Fitting a minibinder to a charged surface of Spx

This site on the regulatory protein Spx from Opitutae poses a problem in polar chemistry. It is rich in arginine, lysine and serine, with exposed loop backbone and few hydrophobic side chains. A binder that covers these groups has to make up for the water it displaces.

The target sequence, possibly one domain of the protein: MSALTFYAHPKCSTCQKARDWLQRHGLAVIEKDIRTTPPSLAELRVMLQGQGGELRRLGNSSGIEYRALGLSAKLATMPEADFLRQLAGNGMLVKRPFLLGAGVALVGFREPAWAAALLKP

The starting minibinder, 70 residues long: SDEYYEPSDLAWFQRKIRETRARIRRVYRFARRRGMLSTRRGRRMLENAIDELYDALDGFEDFLNYMANQ

Folding the sequences together gives this model.
Amino acid sequence: MSALTFYAHPKCSTCQKARDWLQRHGLAVIEKDIRTTPPSLAELRVMLQGQGGELRRLGNSSGIEYRALGLSAKLATMPEADFLRQLAGNGMLVKRPFLLGAGVALVGFREPAWAAALLKP
Amino acid sequence: SDEYYEPSDLAWFQRKIRETRARIRRVYRFARRRGMLSTRRGRRMLENAIDELYDALDGFEDFLNYMANQ
């Protein structure tokens, strides 16, 4: 049985909402601190596929470091592999919460989407 | 390592939220005029625009929580 891996920022309120939701529904996860343990390049590729190939969905575009690097403007011309390597090298650039495993690939907490993916009969 | 914010980021988030709301309206009107609201392409365009707003709101909430704990 594949485990769900939950990459989160411990001080991020959206991550706290997702953590509470997971606990309330009895969903076990392996939690990793996204600040020190960013998703691997392989995990980012799986997430990208799960997000329909939309690179911008993987990025923490409101984050200070993301904004300072100008990544939103660069995304139009940046090779996919370069963007993913930036994210794998710095978890503060990755959109969180980031949930992966058991055929599930979710980024950002959207309760209806999480319920549809995780609570299906 | 932790995300930090400044008081001036309030204006940044307010502008971002206004911009993403405006983009949703433009995408919706474009898709409706072209009969695309039920198509895969039209739905994806709308979903992308809506997700940008939700991302901005998530970031704004983080900002407000950060400022409240200063």

The binder meets Spx with an N-terminal loop and two helices. Each variant is compared with the baseline, the best design so far. Target residues are always marked as belonging to Spx, and all others are the binder's. However believable they seem, the structures and binding effects here are computed, not measured.

The first variant, F13Y with E47D, is favored by the calculation. In helix 1, F13 rests against Spx S62, while tyrosine, with its added hydroxyl, hydrogen-bonds to that residue's backbone. In helix 2, E47 only grazes Spx R57, whereas D47 makes a backbone hydrogen bond to it. D55 also gains a backbone bond to Spx S62. Either mutation could be responsible, and both enter the baseline.

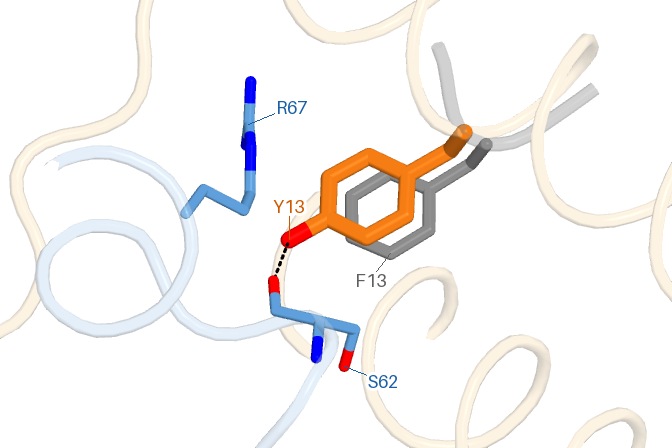
F13Y beside Spx S62 and R67, with the old side chain gray, the new one orange and target residues blue. These views use one predicted model apiece and draw its polar contacts as dashes; only those that persist from model to model count as bonds in the text.

Y5W, Y54N and D55F together are computed to be highly unfavorable. Positions 5 and 54 keep their partners, Spx I64 and R110. F55 lies against Spx K95 and V107 but gives up the hydrogen bonds to Spx S61 and S62, suggesting that a ring is a poor substitute for a carboxylate beside this polar loop.

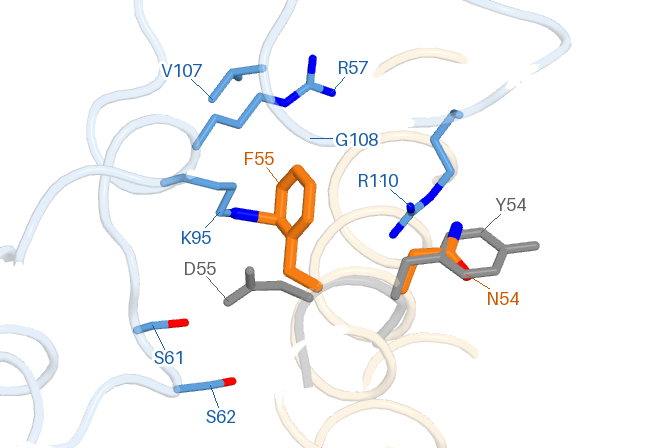
D55F and Y54N, with Spx S61, S62, K95, V107 and R110.

Combining D2E, A56N, D58N and E61D is expected to give a much weaker binder. Position 2 loses its salt bridges to Spx K11 and R35, and position 61 its bridge to Spx K17. The binder shifts, and new hydrogen bonds from N58 to Spx R96 and from D61 to Spx S13 apparently fail to compensate.

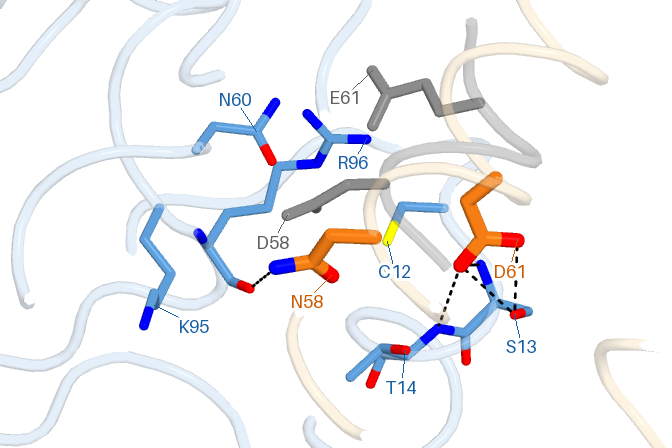
E61D and D58N near Spx S13, T14 and R96, with the old binder overlaid on the new pose.

The calculation strongly disfavors E3S, D47I, E61N and N65V. In the binder's loop, E3 lies along Spx G63, I64 and M92 and hydrogen-bonds to the backbone of Spx I64. Serine, probably too short, keeps none of this. I47 lets go of Spx R57 and N61 loses the bridge to Spx K17, although V65 settles against Spx S13.

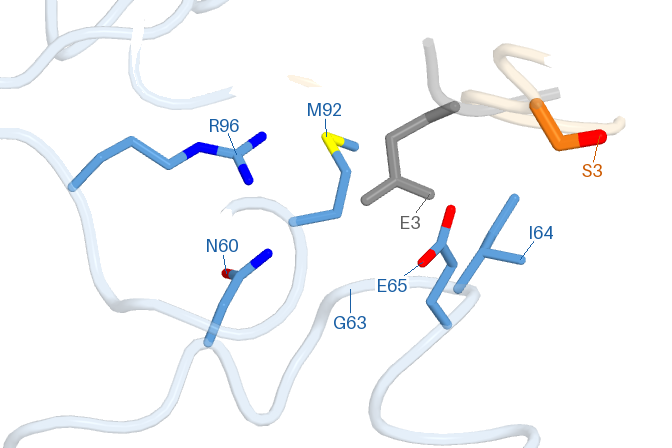
E3S, with Spx G63, I64 and M92.

A variant carrying D58N, E61R and L64K is expected to be a stronger binder. N58, whose amide can both donate and accept, adds a hydrogen bond to Spx T14. R61 bonds to Spx S13 and T14, though it replaces the salt bridge to Spx K17 with a like charge. K64 makes no lasting contact. Elsewhere, D47 gains salt bridges to Spx R57 and R110. The new bonds plausibly outweigh the repulsion, and all three mutations are carried forward.

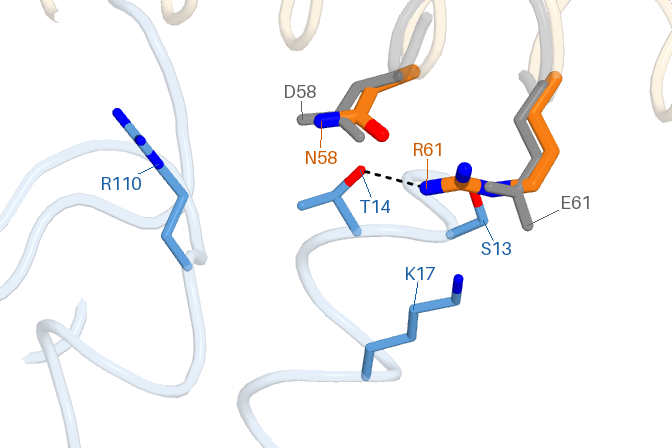
E61R and D58N, with Spx S13, T14, K17 and R110.

Against this new baseline, Y13H, I50Y, A56N and R61H are strongly disfavored. H13 loses the bond to the backbone of Spx S62, and H61 leans on Spx K17 instead of bonding to Spx S13 and T14. Histidine may lack the reach of the residues it replaces.

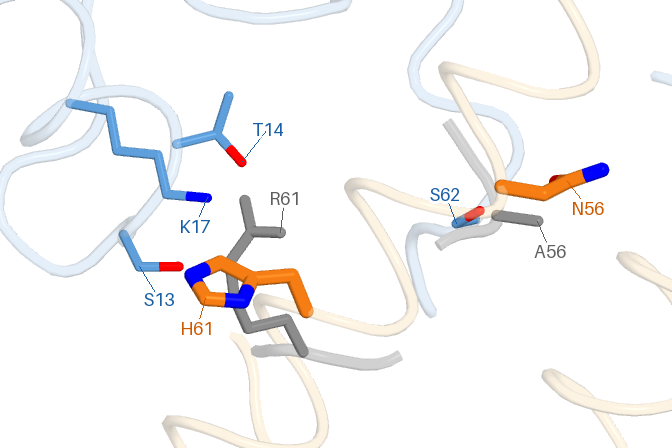
R61H and A56N, with Spx S13, T14, K17 and S62.

D47R, A56H, R61E and N65D are computed to be very unfavorable as a set. The binder cannot be placed reliably, so there are no new contacts to read. One suspect is D47R, which puts a positive charge where an acid pairs with Spx R57 and R110.

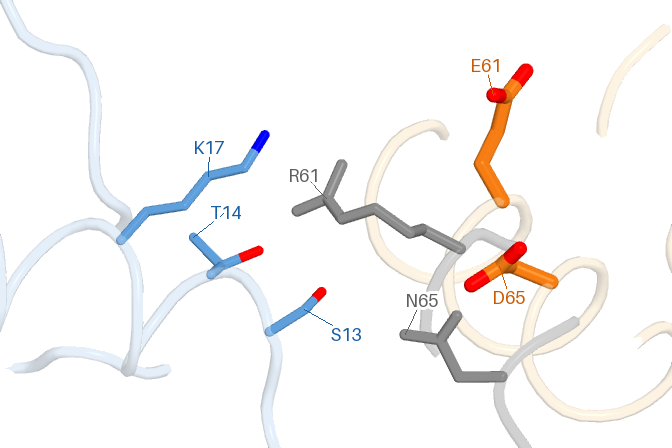
R61E and N65D near Spx S13, T14 and K17, with the variant overlaid on the baseline pose.

Much weaker binding is expected from the loop mutations D2N, E3R and Y5F. F5 still touches Spx I64, but neutral N2 forfeits the salt bridges to Spx K11 and R35, and R3 merely brushes Spx I64. Losing both acids is the likelier cause.

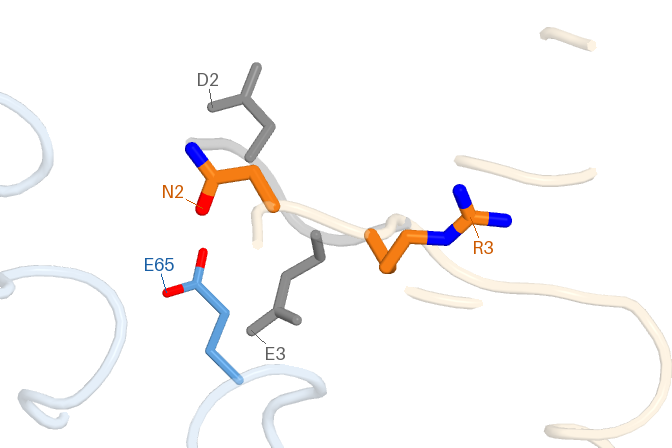
E3R and D2N near Spx E65, with the old binder overlaid on the new pose.

The pair W12Y and D55H is heavily disfavored by the calculation, and no trustworthy complex emerges. In the baseline, W12 lies against Spx S62 and R67, while D55 hydrogen-bonds to the side chains and backbone of Spx S61 and S62. Histidine is unlikely to reproduce that network, though the smaller ring at position 12 may also matter.

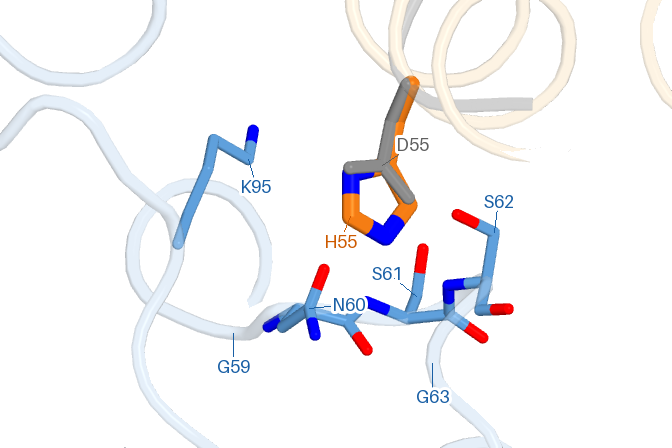
D55H near Spx S61, S62 and K95, with the variant overlaid on the baseline pose.

E3G with D47P is computed to be highly unfavorable. The binder sits differently, without the hold of E3 around Spx I64 or the bridges from D47 to Spx R57 and R110. Glycine has no side chain to offer, and proline may also distort helix 2.

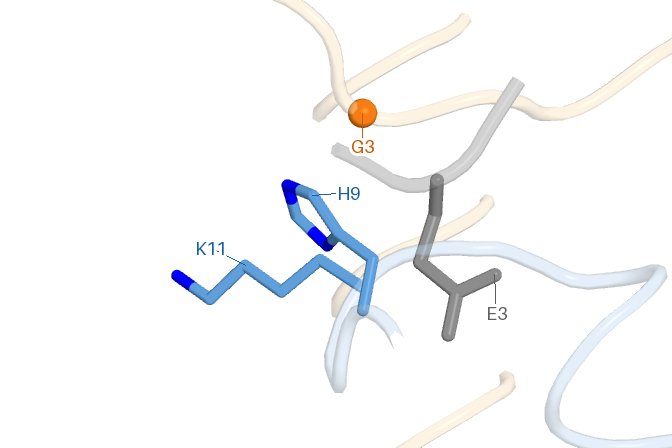
E3G near Spx H9 and K11, with the old binder overlaid on the new pose.

The calculation favors Y4H, K16L, S38R and R43L. Only L16 gains a direct contact, settling against Spx S62 where lysine has no steady partner. H4 just skims Spx I64, as tyrosine does, and R38 and L43 stay clear of the target. Meanwhile D9 and Y13 add packing on Spx I64 and S62 respectively, and E3 adds a bond to the backbone of Spx E65. Leucine may help seat helix 1, but its effect is not isolated. All four mutations join the baseline.

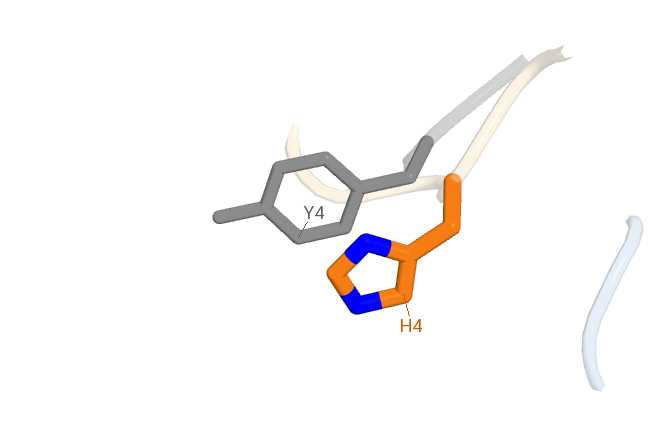
Y4H, with no target residue near enough to be drawn.

With E3N and Y54D, the design is expected to be a weaker binder. The shorter N3 loses the hydrogen bonds to Spx N60, I64 and E65. D54 gives up the ring that rests on Spx R110 and forms no salt bridge in return, a reminder that opposite charges also need suitable geometry.

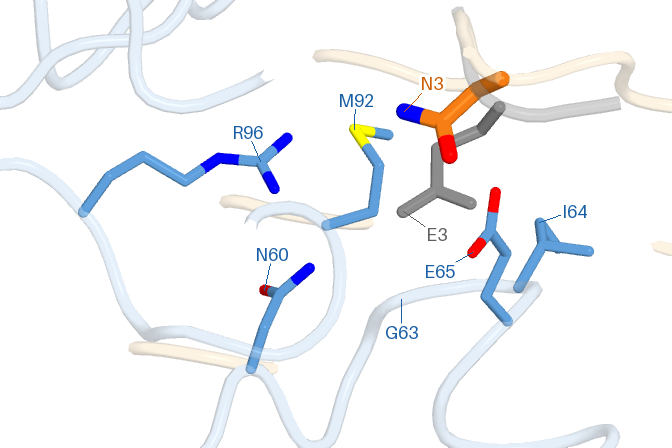
E3N, with Spx N60, I64, E65 and M92.

S1G, L16A, G59L and D62Q are together strongly disfavored, and the binder's placement becomes uncertain. The baseline offers only clues: D62 touches Spx C12 and hydrogen-bonds to the side chain and backbone of Spx S13, a fit that glutamine may not match. Near Spx S62, alanine could lose the packing of L16, and L59 could cause crowding.

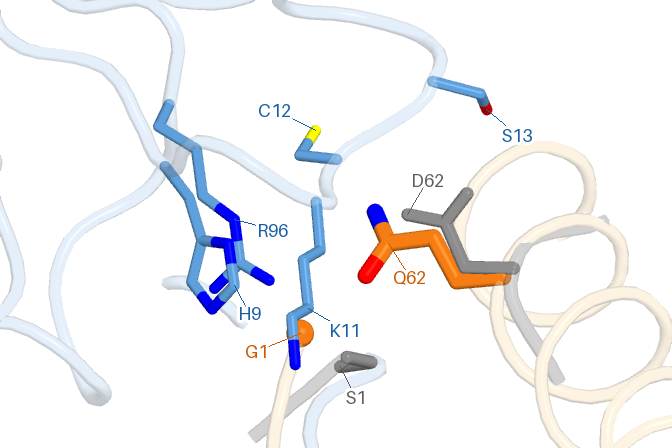
D62Q and S1G near Spx H9, C12 and S13, with the variant overlaid on the baseline pose.

For E3F, Y54F, R61N and N65W, the computed effect is very unfavorable. F3 rests on Spx I64, E65 and A68, F54 stays on Spx R110, and W65 reaches Spx K11. However, the hydrogen bonds of E3 and R61 disappear, and aromatic packing seems not to replace them.

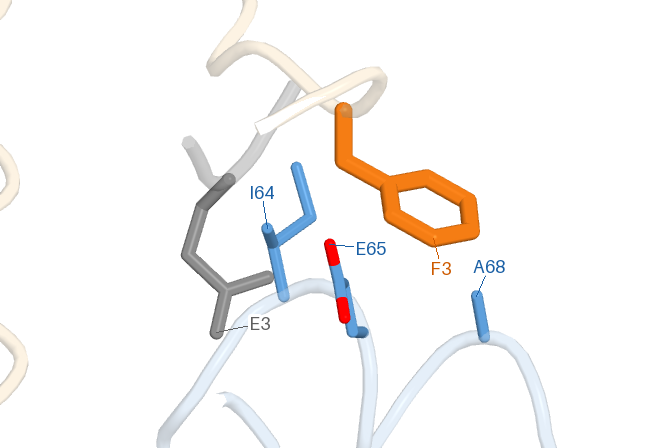
E3F near Spx I64, E65 and A68, with the old binder overlaid on the new pose.

A variant with E3F, Y54F, D55N and D62F is expected to bind far more weakly. No dependable arrangement is found, plausibly because three hydrogen-bonding acids are removed at once from a binder facing a basic surface.

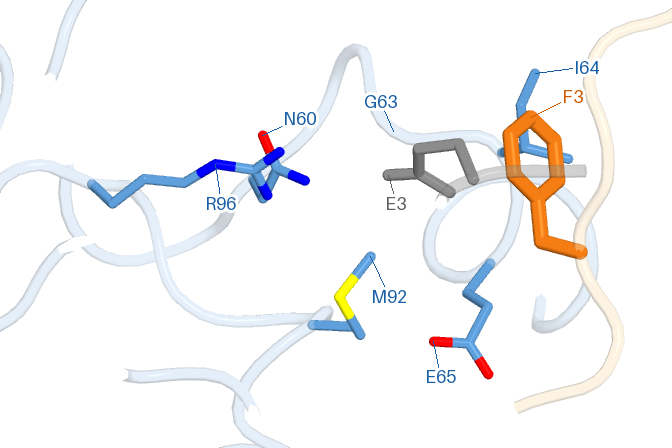
E3F near Spx N60, I64 and M92, with the variant overlaid on the baseline pose.

E3F paired with D9E is also strongly disfavored by the calculation. E9 keeps the salt bridge to Spx R67 but no longer touches Spx I64. F3 lies against Spx H9, K11 and C12, away from the partners of E3, and both Y13 and L16 lose their packing on Spx S62. The disturbance appears to extend along helix 1.

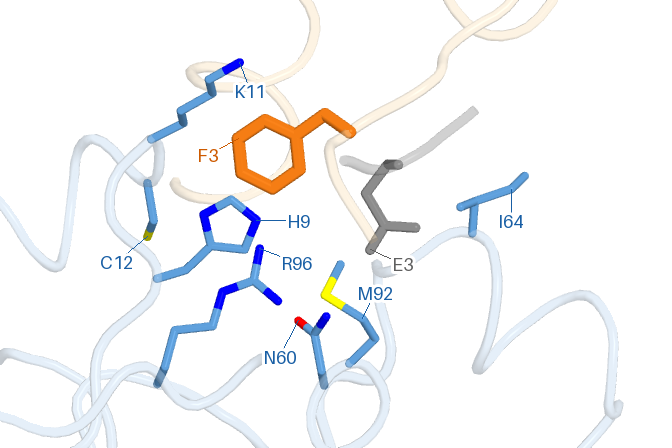
E3F, with Spx H9, K11, C12, I64 and M92.

The best design overall carries Y4H, F13Y, K16L, S38R, R43L, E47D, D58N, E61R and L64K. It is expected to be a much stronger binder than the start, and its interface is predicted with confidence.

Its sequence: SDEHYEPSDLAWYQRLIRETRARIRRVYRFARRRGMLRTRRGLRMLDNAIDELYDALNGFRDFKNYMANQ

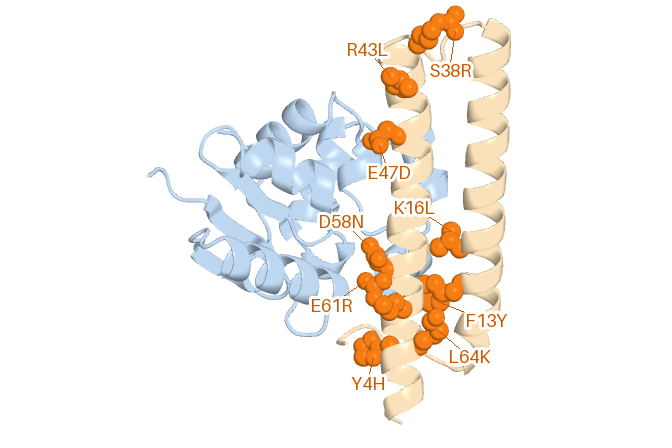
The final complex, with Spx pale blue, the binder pale orange and side chains that differ from the start as orange spheres.

Against this target, the predictions favor well-placed acids: glutamate at position 3 for the backbone of Spx I64 and E65, aspartate at 55 for Spx S61 and S62, and aspartate at 62 for Spx S13. Around them, D2, D9, D47, D51 and E52 pair with the target's basic residues. Packing comes from Y5 on Spx I64, from W12, Y13 and L16 around Spx S62, and from Y54 on Spx R110. Negative charge is not needed everywhere, since the favored design meets Spx S13 and T14 with the hydrogen-bond donors N58 and R61.

The predictions disfavor replacing E3, D55 or D62, removing the acid at 47, enlarging A56 or G59, and trading hydrogen bonds for aromatic bulk. Because every variant combines mutations, these preferences are inferred from patterns rather than established one residue at a time.